How does a small protein hold on to a surface that mixes oily side chains, charged groups and the edge of a β-sheet? Each asks for different chemistry, and burying a polar group without a partner carries a cost. Here the target is a bacterial alpha/beta hydrolase fold protein, and the binder is a 76-residue minibinder. Every structure shown and every gain, loss or tie is a computed estimate, not a measurement.

Target sequence: MKIERADLVAHDIGNMVGYAFAVQNPQRVTRFVLIDAPVPGIGPWEEVLKNPLLWHFRFGGPDMERLVAGRERIYLDRFWNEFSANPARFTEGSRAHYAKLYAQPGAMRAGFAQFAAFDQDAIDNKASLAANGKLSMPVLAIGGEKSFGPMMATVMPSPRATSPRV

Starting binder: SFFFFFHHVYFHTVRPRNGRPPIIVVSPPPAPGDDDDFDFEALGFDPETAEIIRRIVRKEKPDDEEDEEELRRYVR

This is the structural model for those sequences.
Amino acid sequence: MKIERADLVAHDIGNMVGYAFAVQNPQRVTRFVLIDAPVPGIGPWEEVLKNPLLWHFRFGGPDMERLVAGRERIYLDRFWNEFSANPARFTEGSRAHYAKLYAQPGAMRAGFAQFAAFDQDAIDNKASLAANGKLSMPVLAIGGEKSFGPMMATVMPSPRATSPRV
Amino acid sequence: SFFFFFHHVYFHTVRPRNGRPPIIVVSPPPAPGDDDDFDFEALGFDPETAEIIRRIVRKEKPDDEEDEEELRRYVR
Repeated sequence: MKIERADLVAHDIGNMVGYAFAVQNPQRVTRFVLIDAPVPGIGPWEEVLKNPLLWHFRFGGPDMERLVAGRERIYLDRFWNEFSANPARFTEGSRAHYAKLYAQPGAMRAGFAQFAAFDQDAIDNKASLAANGKLSMPVLAIGGEKSFGPMMATVMPSPRATSPRV
Repeated sequence: SFFFFFHHVYFHTVRPRNGRPPIIVVSPPPAPGDDDDFDFEALGFDPETAEIIRRIVRKEKPDDEEDEEELRRYVR
């Protein structure tokens, strides 16, 4: 498989994968669009970490796994209710579906571990930025009004960064 | 958008009919539910392409696995 040149559109956790690809392969990315999530270590990351809405970045470990066991729906409902401009769009069927998936053994632990890795991801991305420099292609940031929209305007330092609308 | 859907990202390839370069979309696993109306037209995408990207971000399925294989080596 070959990808000669492409626009790269990344969403949520995909922003981290997209950043890693774009920094290592700048000549293959014509534009890099980031949607609705920060990239650890990049831009105003330290200010992002101070946002109390993002407390879940620090939530986890064996005791918290025990605390949420059997109550995953309550934990997940917080995200649907607080990060969407229209929480009612997340129907009971959808919410029950994801609560069941996250009730499976190890699922909450894996989700918590993903957030716990952000500190190391930030170190790695800062090192990559220092070694590779700022992205040279246009970088376009966009976010939903109630989720990461305001933060997306400041997410990526780039000489060509644009954040036209939220 | 939430970071809590299962484990990996999906890679989607959009190939505009107007001969422009392909668009690779890297997003979390499909789920019903996110209806934020991102204004891709303001970012310079033609309306047909913008609607395809919105469908992918709203968790509709991809149609090209070859580009997915190349990009997977960047998945943690």

Each round edits the running best, initially the starting binder, and is compared with it. Edited residues belong to the binder, and the residues they contact belong to the target. Because edits arrive together, their individual effects can only be inferred.

## Round 1: positions 32 and 36

Q: What does Pro32Arg/Asp36Ser, a pair of loop edits, do?

A: Predicted binding is weaker, so the starting binder stays. Ser36 removes a like-charge encounter with the target's own Asp36, but finds no steady partner. Pro32 only grazed Phe90, and Arg32 grazes both Phe90 and Arg89. The edits may trade one repulsion for another while giving up proline's stiffness.

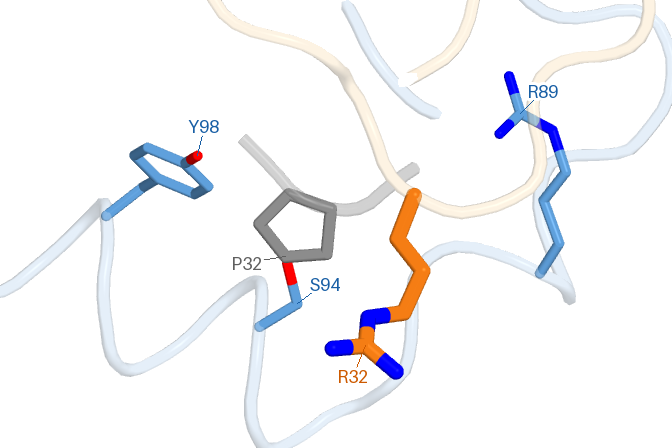
Pro32Arg near target Arg89, Ser94 and Tyr98, with the old side chain gray, the new one orange and target residues blue. Throughout, dashed lines are the polar contacts of just the one model drawn; a bond that most other predictions lack is treated as absent in the text.

## Round 2: positions 1 and 11

Q: How does Ser1Glu/Phe11Leu fare, changing the N-terminus and first strand?

A: It comes out far behind in the prediction and is dropped. Ser1 hydrogen-bonded to Asp36, and Phe11 rested on Val17. The variant cannot be placed reliably, so its contacts are unknown. A glutamate beside an aspartate is a plausible problem, but so is the smaller leucine.

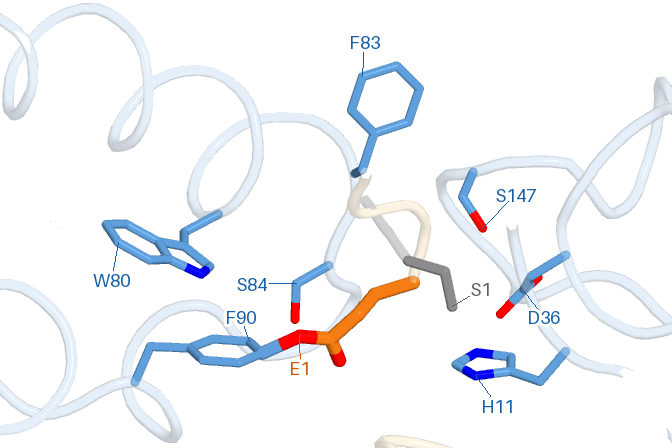
Ser1Glu with target residues including His11, Asp36 and Phe83.

## Round 3: positions 1, 45 and 59

Q: Where does Ser1Thr/Phe45Ser/Lys59Glu, all in loops, leave the design?

A: Computed binding goes down, and the edits are discarded. Thr1 loses serine's hydrogen bond to Asp36. Phe45 lay against Arg31, whereas Ser45 only brushes Asp36, and Glu59 loses lysine's faint touch on His11. The whole pose shifts and binder Val9, Phe11 and Ile23 each lose packing, making blame hard to assign.

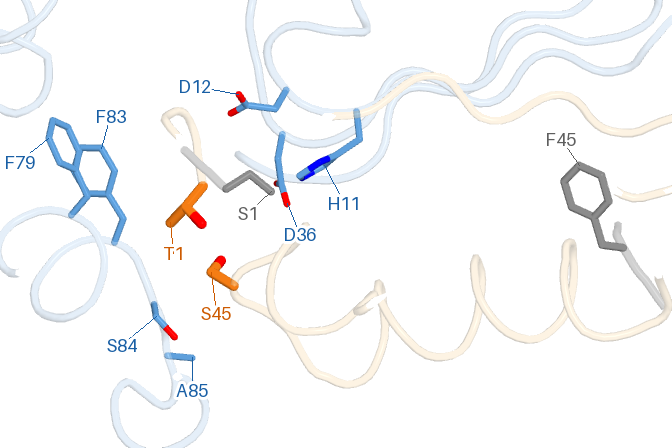
Ser1Thr and Phe45Ser with target residues including Asp12, Asp36, Phe79 and Phe83.

## Round 4: positions 5 and 38

Q: What follows from Phe5Pro/Phe38Tyr, replacing two loop phenylalanines?

A: The modelled interface improves, and this becomes the running best. Phe5 packed on Tyr98, while Pro5 settles against Tyr102, Gly111 and Phe115, where a compact, rigid ring may fit more snugly. Tyr38 keeps phenylalanine's packing on Ile35, Asp36 and Gly143 and adds a hydrogen bond to Asp36. Its hydroxyl suits a patch that is partly oily and partly acidic.

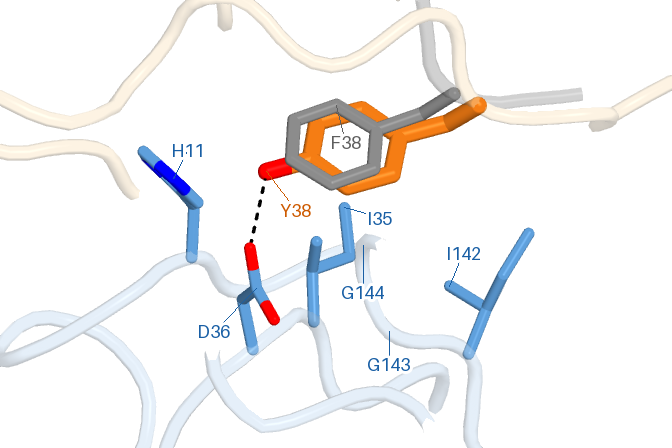
Phe38Tyr beside target Ile35, Asp36, Ile142, Gly143 and Gly144.

## Round 5: positions 34, 57 and 75

Q: What about Asp34Ala/Val57Leu/Val75Ile, one edit in a loop and one in each helix?

A: Predicted binding is stronger, and all three carry forward. Ala34 only skims Arg89, as aspartate did, and also brushes His11. Leu57 packs on His11 like valine, and Ile75 has no steady partner. These contacts explain little. The benefit may be indirect, since binder Pro32 gains packing on Phe83, Tyr38 on Ile142 and Phe45 on Arg31.

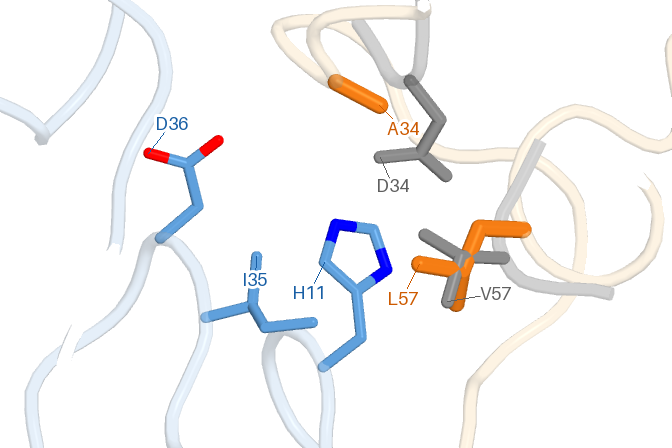
Asp34Ala and Val57Leu with target His11, Ile35 and Asp36.

## Round 6: positions 26 and 33

Q: How does the target receive Val26Tyr/Gly33Val, in the second strand and the following loop?

A: The modelled interface deteriorates, so neither edit stays. Tyr26 keeps the backbone pairing with Val9 and His11, and extends valine's packing on Gly14 and Val17 to Leu8, Ala10 and Gly18. Val33 touches Asp36 but loses glycine's backbone hydrogen bond to Phe83. The ring may crowd its site, or the loop may need glycine's freedom.

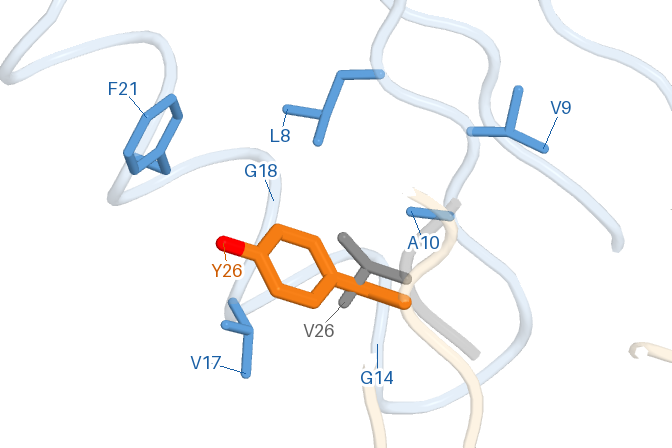
Val26Tyr among target Leu8, Ala10, Gly14, Val17 and Gly18.

## Round 7: positions 3 and 71

Q: What happens with Phe3Val/Leu71Phe, in the N-terminal loop and second helix?

A: Computed binding is about level, and the running best stands. Phe3 packed on Leu54, Phe83 and Phe148. Val3 keeps Phe83, adds Phe79 and makes a backbone hydrogen bond to His56, which may offset the missing ring. Neither residue at position 71 steadily touches the target.

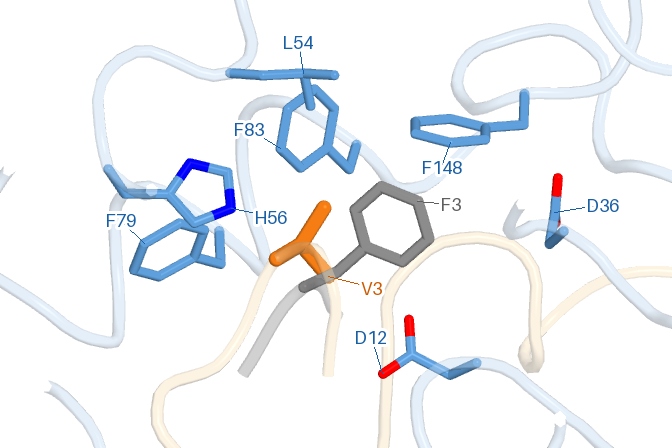
Phe3Val with target Leu54, His56, Phe79, Phe83 and Phe148.

## Round 8: positions 12, 26 and 59

Q: What comes of His12Tyr/Val26Ile/Lys59Gly, changing both strands and a loop?

A: The set is predicted to boost binding and becomes the running best. Positions 12 and 59 have no steady partners before or after. Ile26 preserves valine's pairing and packing and adds Ala10, while binder Ser27 gains a hydrogen bond to His11. One extra carbon on a strand-friendly, branched side chain may fill the space without crowding it.

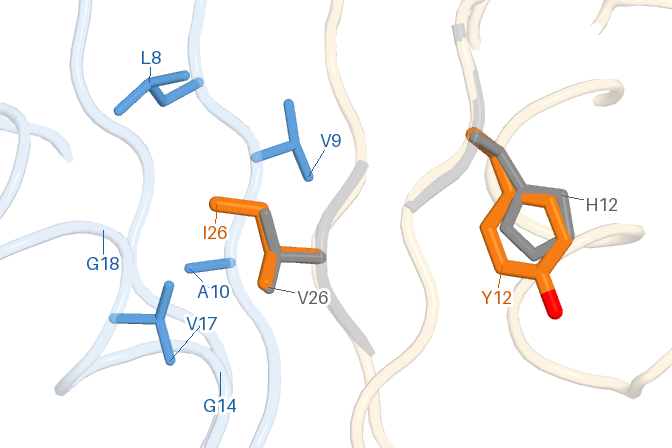
Val26Ile and His12Tyr with target Val9, Ala10, Gly14 and Val17.

## Round 9: positions 3 and 35

Q: How do the loop edits Phe3Tyr/Asp35Asn compare?

A: Predicted binding is essentially unchanged, and they are not adopted. Tyr3 keeps Phe83 and Phe148, loses Leu54 and hydrogen-bonds to the backbone of Asp36. Asn35 bonds to Ser147, where aspartate had no steady partner. New hydrogen bonds need not pay, since they replace bonds to water, and binder Phe2, His7 and Pro32 also lose some packing.

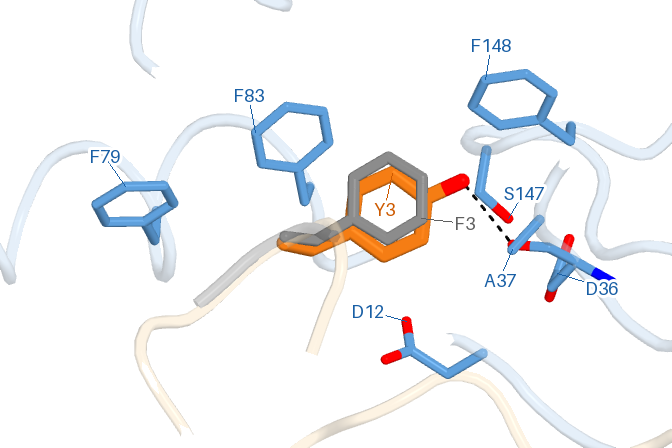
Phe3Tyr near target Asp36, Phe83 and Phe148.

## Round 10: positions 13 and 31

Q: What is the effect of Thr13Val/Ala31His, in the first strand and a loop?

A: Computed binding goes up, and both join the running best. Thr13 just reached Ile3, and Val13 packs on it, a methyl plausibly suiting that oily neighbour better than a hydroxyl. Ala31 merely brushed Phe90. His31 rests against His11 and Asp12, a polar ring among polar groups, and its backbone hydrogen-bonds to Arg89.

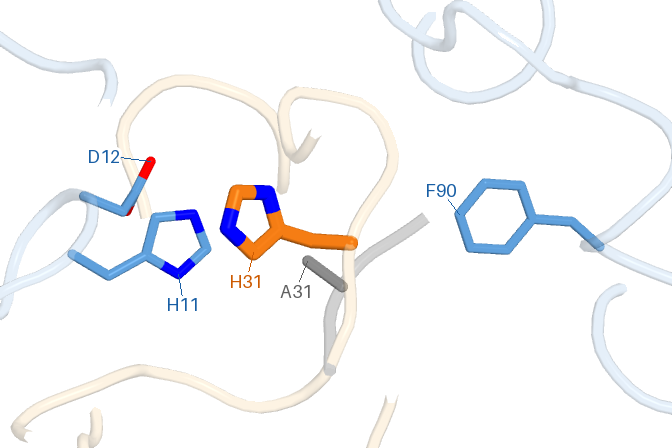
Ala31His with target His11, Asp12 and Phe90.

## Round 11: positions 3, 7 and 57

Q: What does Phe3Tyr/His7Tyr/Leu57Val do to the N-terminal loop and first helix?

A: It is predicted to diminish binding and is set aside. Tyr3 loses Phe83 and Phe148, Tyr7 leaves histidine's partner Gln114 for Met16 and Val17, and Val57 still packs on His11. Binder Ser1 and Phe2 lose their hydrogen bonds to Asp12. Since Tyr3 was tolerated in round 9, Tyr7 may be pulling the loop away, though the return to Val57 could also matter.

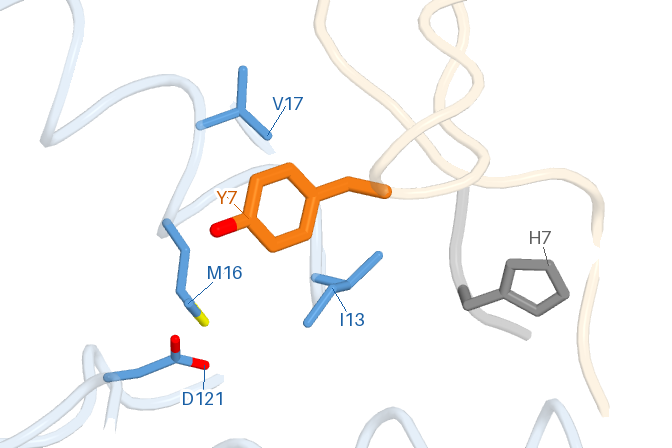
His7Tyr with target Ile13, Met16, Val17 and Asp121, the old binder laid onto the new pose.

## Round 12: positions 5, 42 and 70

Q: Where does Pro5Ala/Ala42Val/Glu70Asn land, with two loop edits and one in the second helix?

A: It comes out behind in the prediction, leaving the running best in place. Pro5 by now packs on Leu76, Phe79, Tyr102, Gly111 and Phe115, whereas Ala5 keeps only the backbone hydrogen bond to Tyr102. Asn70 gives up glutamate's contacts with Met1, Lys2 and Ile3, and position 42 stays without a steady partner. Alanine probably underfills the hydrophobic pocket and loosens the loop.

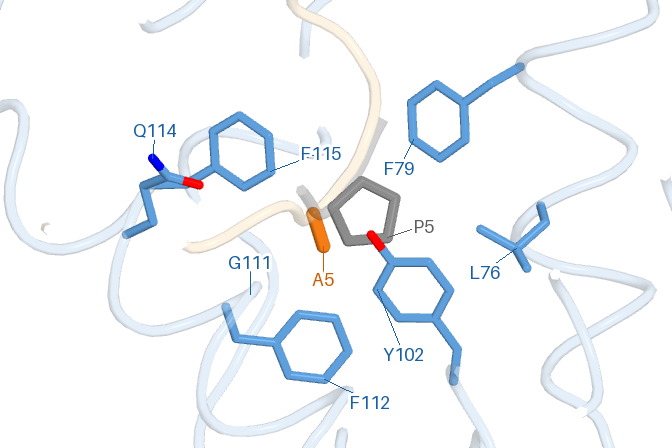
Pro5Ala among target Leu76, Phe79, Tyr102, Gly111 and Phe115.

## Round 13: positions 3, 6 and 26

Q: What results from Phe3Val/Phe6Ile/Ile26Phe, taking rings from the N-terminal loop and adding one to the second strand?

A: Predicted binding is weaker, and the edits are dropped. Val3 keeps Phe83 but loses Phe148, and Ile6 loses phenylalanine's packing on Tyr98. Phe26 spreads onto Leu8, Gly18 and Phe21, yet binder Phe11 loses Val17. As with Tyr26, broader contact accompanies a poorer result, suggesting that a ring here displaces its neighbours.

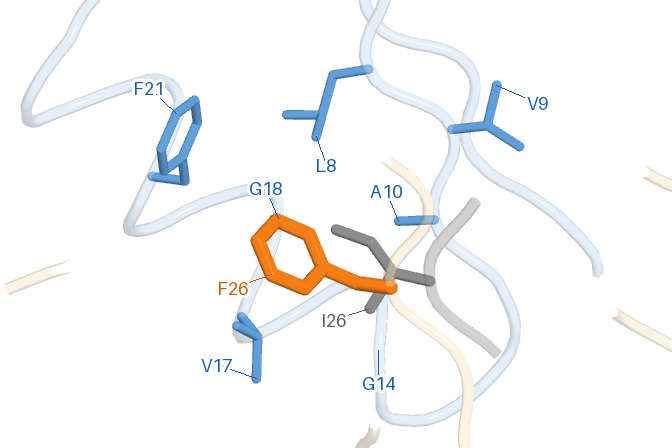
Ile26Phe among target Leu8, Ala10, Gly14, Val17, Gly18 and Phe21.

## Round 14: positions 6 and 23

Q: How does Phe6Met/Ile23Gln fare, in the N-terminal loop and second strand?

A: Computed binding goes down sharply, so neither is kept. Met6 only skims Tyr98, where phenylalanine packed. Gln23 hydrogen-bonds to Asp7 but abandons isoleucine's packing on Val9. Binder Gly33 and Ala34 also lose backbone hydrogen bonds. One new polar bond seems poor compensation for the lost hydrophobic fit.

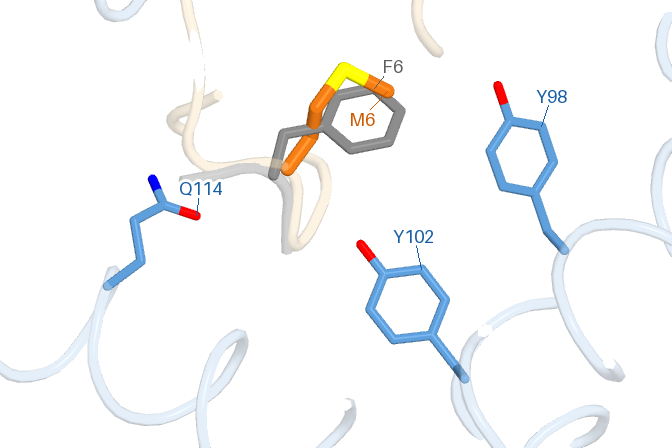
Phe6Met near target Tyr98, Tyr102 and Gln114.

## Round 15: positions 4, 26 and 32

Q: What follows from Phe4Ile/Ile26Lys/Pro32Asp, which includes two new charges?

A: The modelled interface deteriorates greatly, and the edits are rejected. Phe4 nestled among Leu76, Phe79, Trp80 and Tyr98, while Ile4 packs only on Tyr102. Lys26 loses isoleucine's strand pairing and packing. Asp32 loses proline's hold on Phe79 and Trp80 and its backbone bond to Ser84. Charges are costly to bury, which probably makes them unsuited to these oily sites.

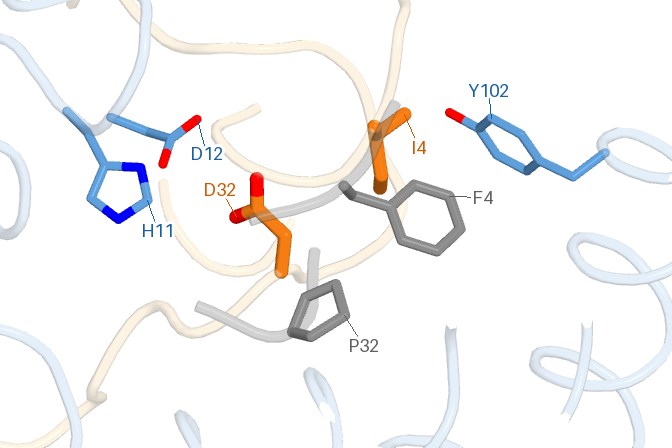
Phe4Ile and Pro32Asp with target His11, Asp12 and Tyr102, the old binder laid onto the new pose.

## What the target asks for

The overall best is the round 10 design, which combines the edits of rounds 4, 5, 8 and 10. Its interface is confidently modelled, and its predicted binding is far stronger than the starting binder's.

Final binder: SFFFPFHHVYFYVVRPRNGRPPIIVISPPPHPGADDDYDFEALGFDPETAEIIRRILRGEKPDDEEDEEELRRYIR

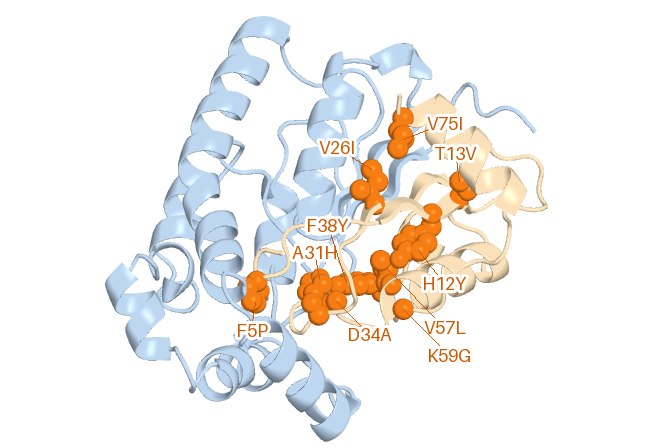
The final complex, target pale blue and binder pale orange, with side chains that differ from the start as orange spheres.

The predictions favor a hydrophobic N-terminal loop on the target's aromatic surface, with phenylalanine at binder positions 2, 4 and 6, proline at 5, and a small Ser1 bonding to target Asp12. Position 3 appears more tolerant. They also favor a strand paired with target Asp7, Val9 and His11, carrying branched aliphatic side chains at binder positions 23, 24 and 26. Around these anchors, the preferred binder has Val13 on target Ile3, His31 beside target His11 and Asp12, Pro32 on target Phe79 and Trp80, and Tyr38 bonding to target Asp36.

With the caution that no edit was tested alone, the predictions argue against rings or lysine at binder position 26, charges at 1 or 32, smaller side chains at 4 or 6, alanine at 5, and trading hydrophobic packing for an isolated hydrogen bond.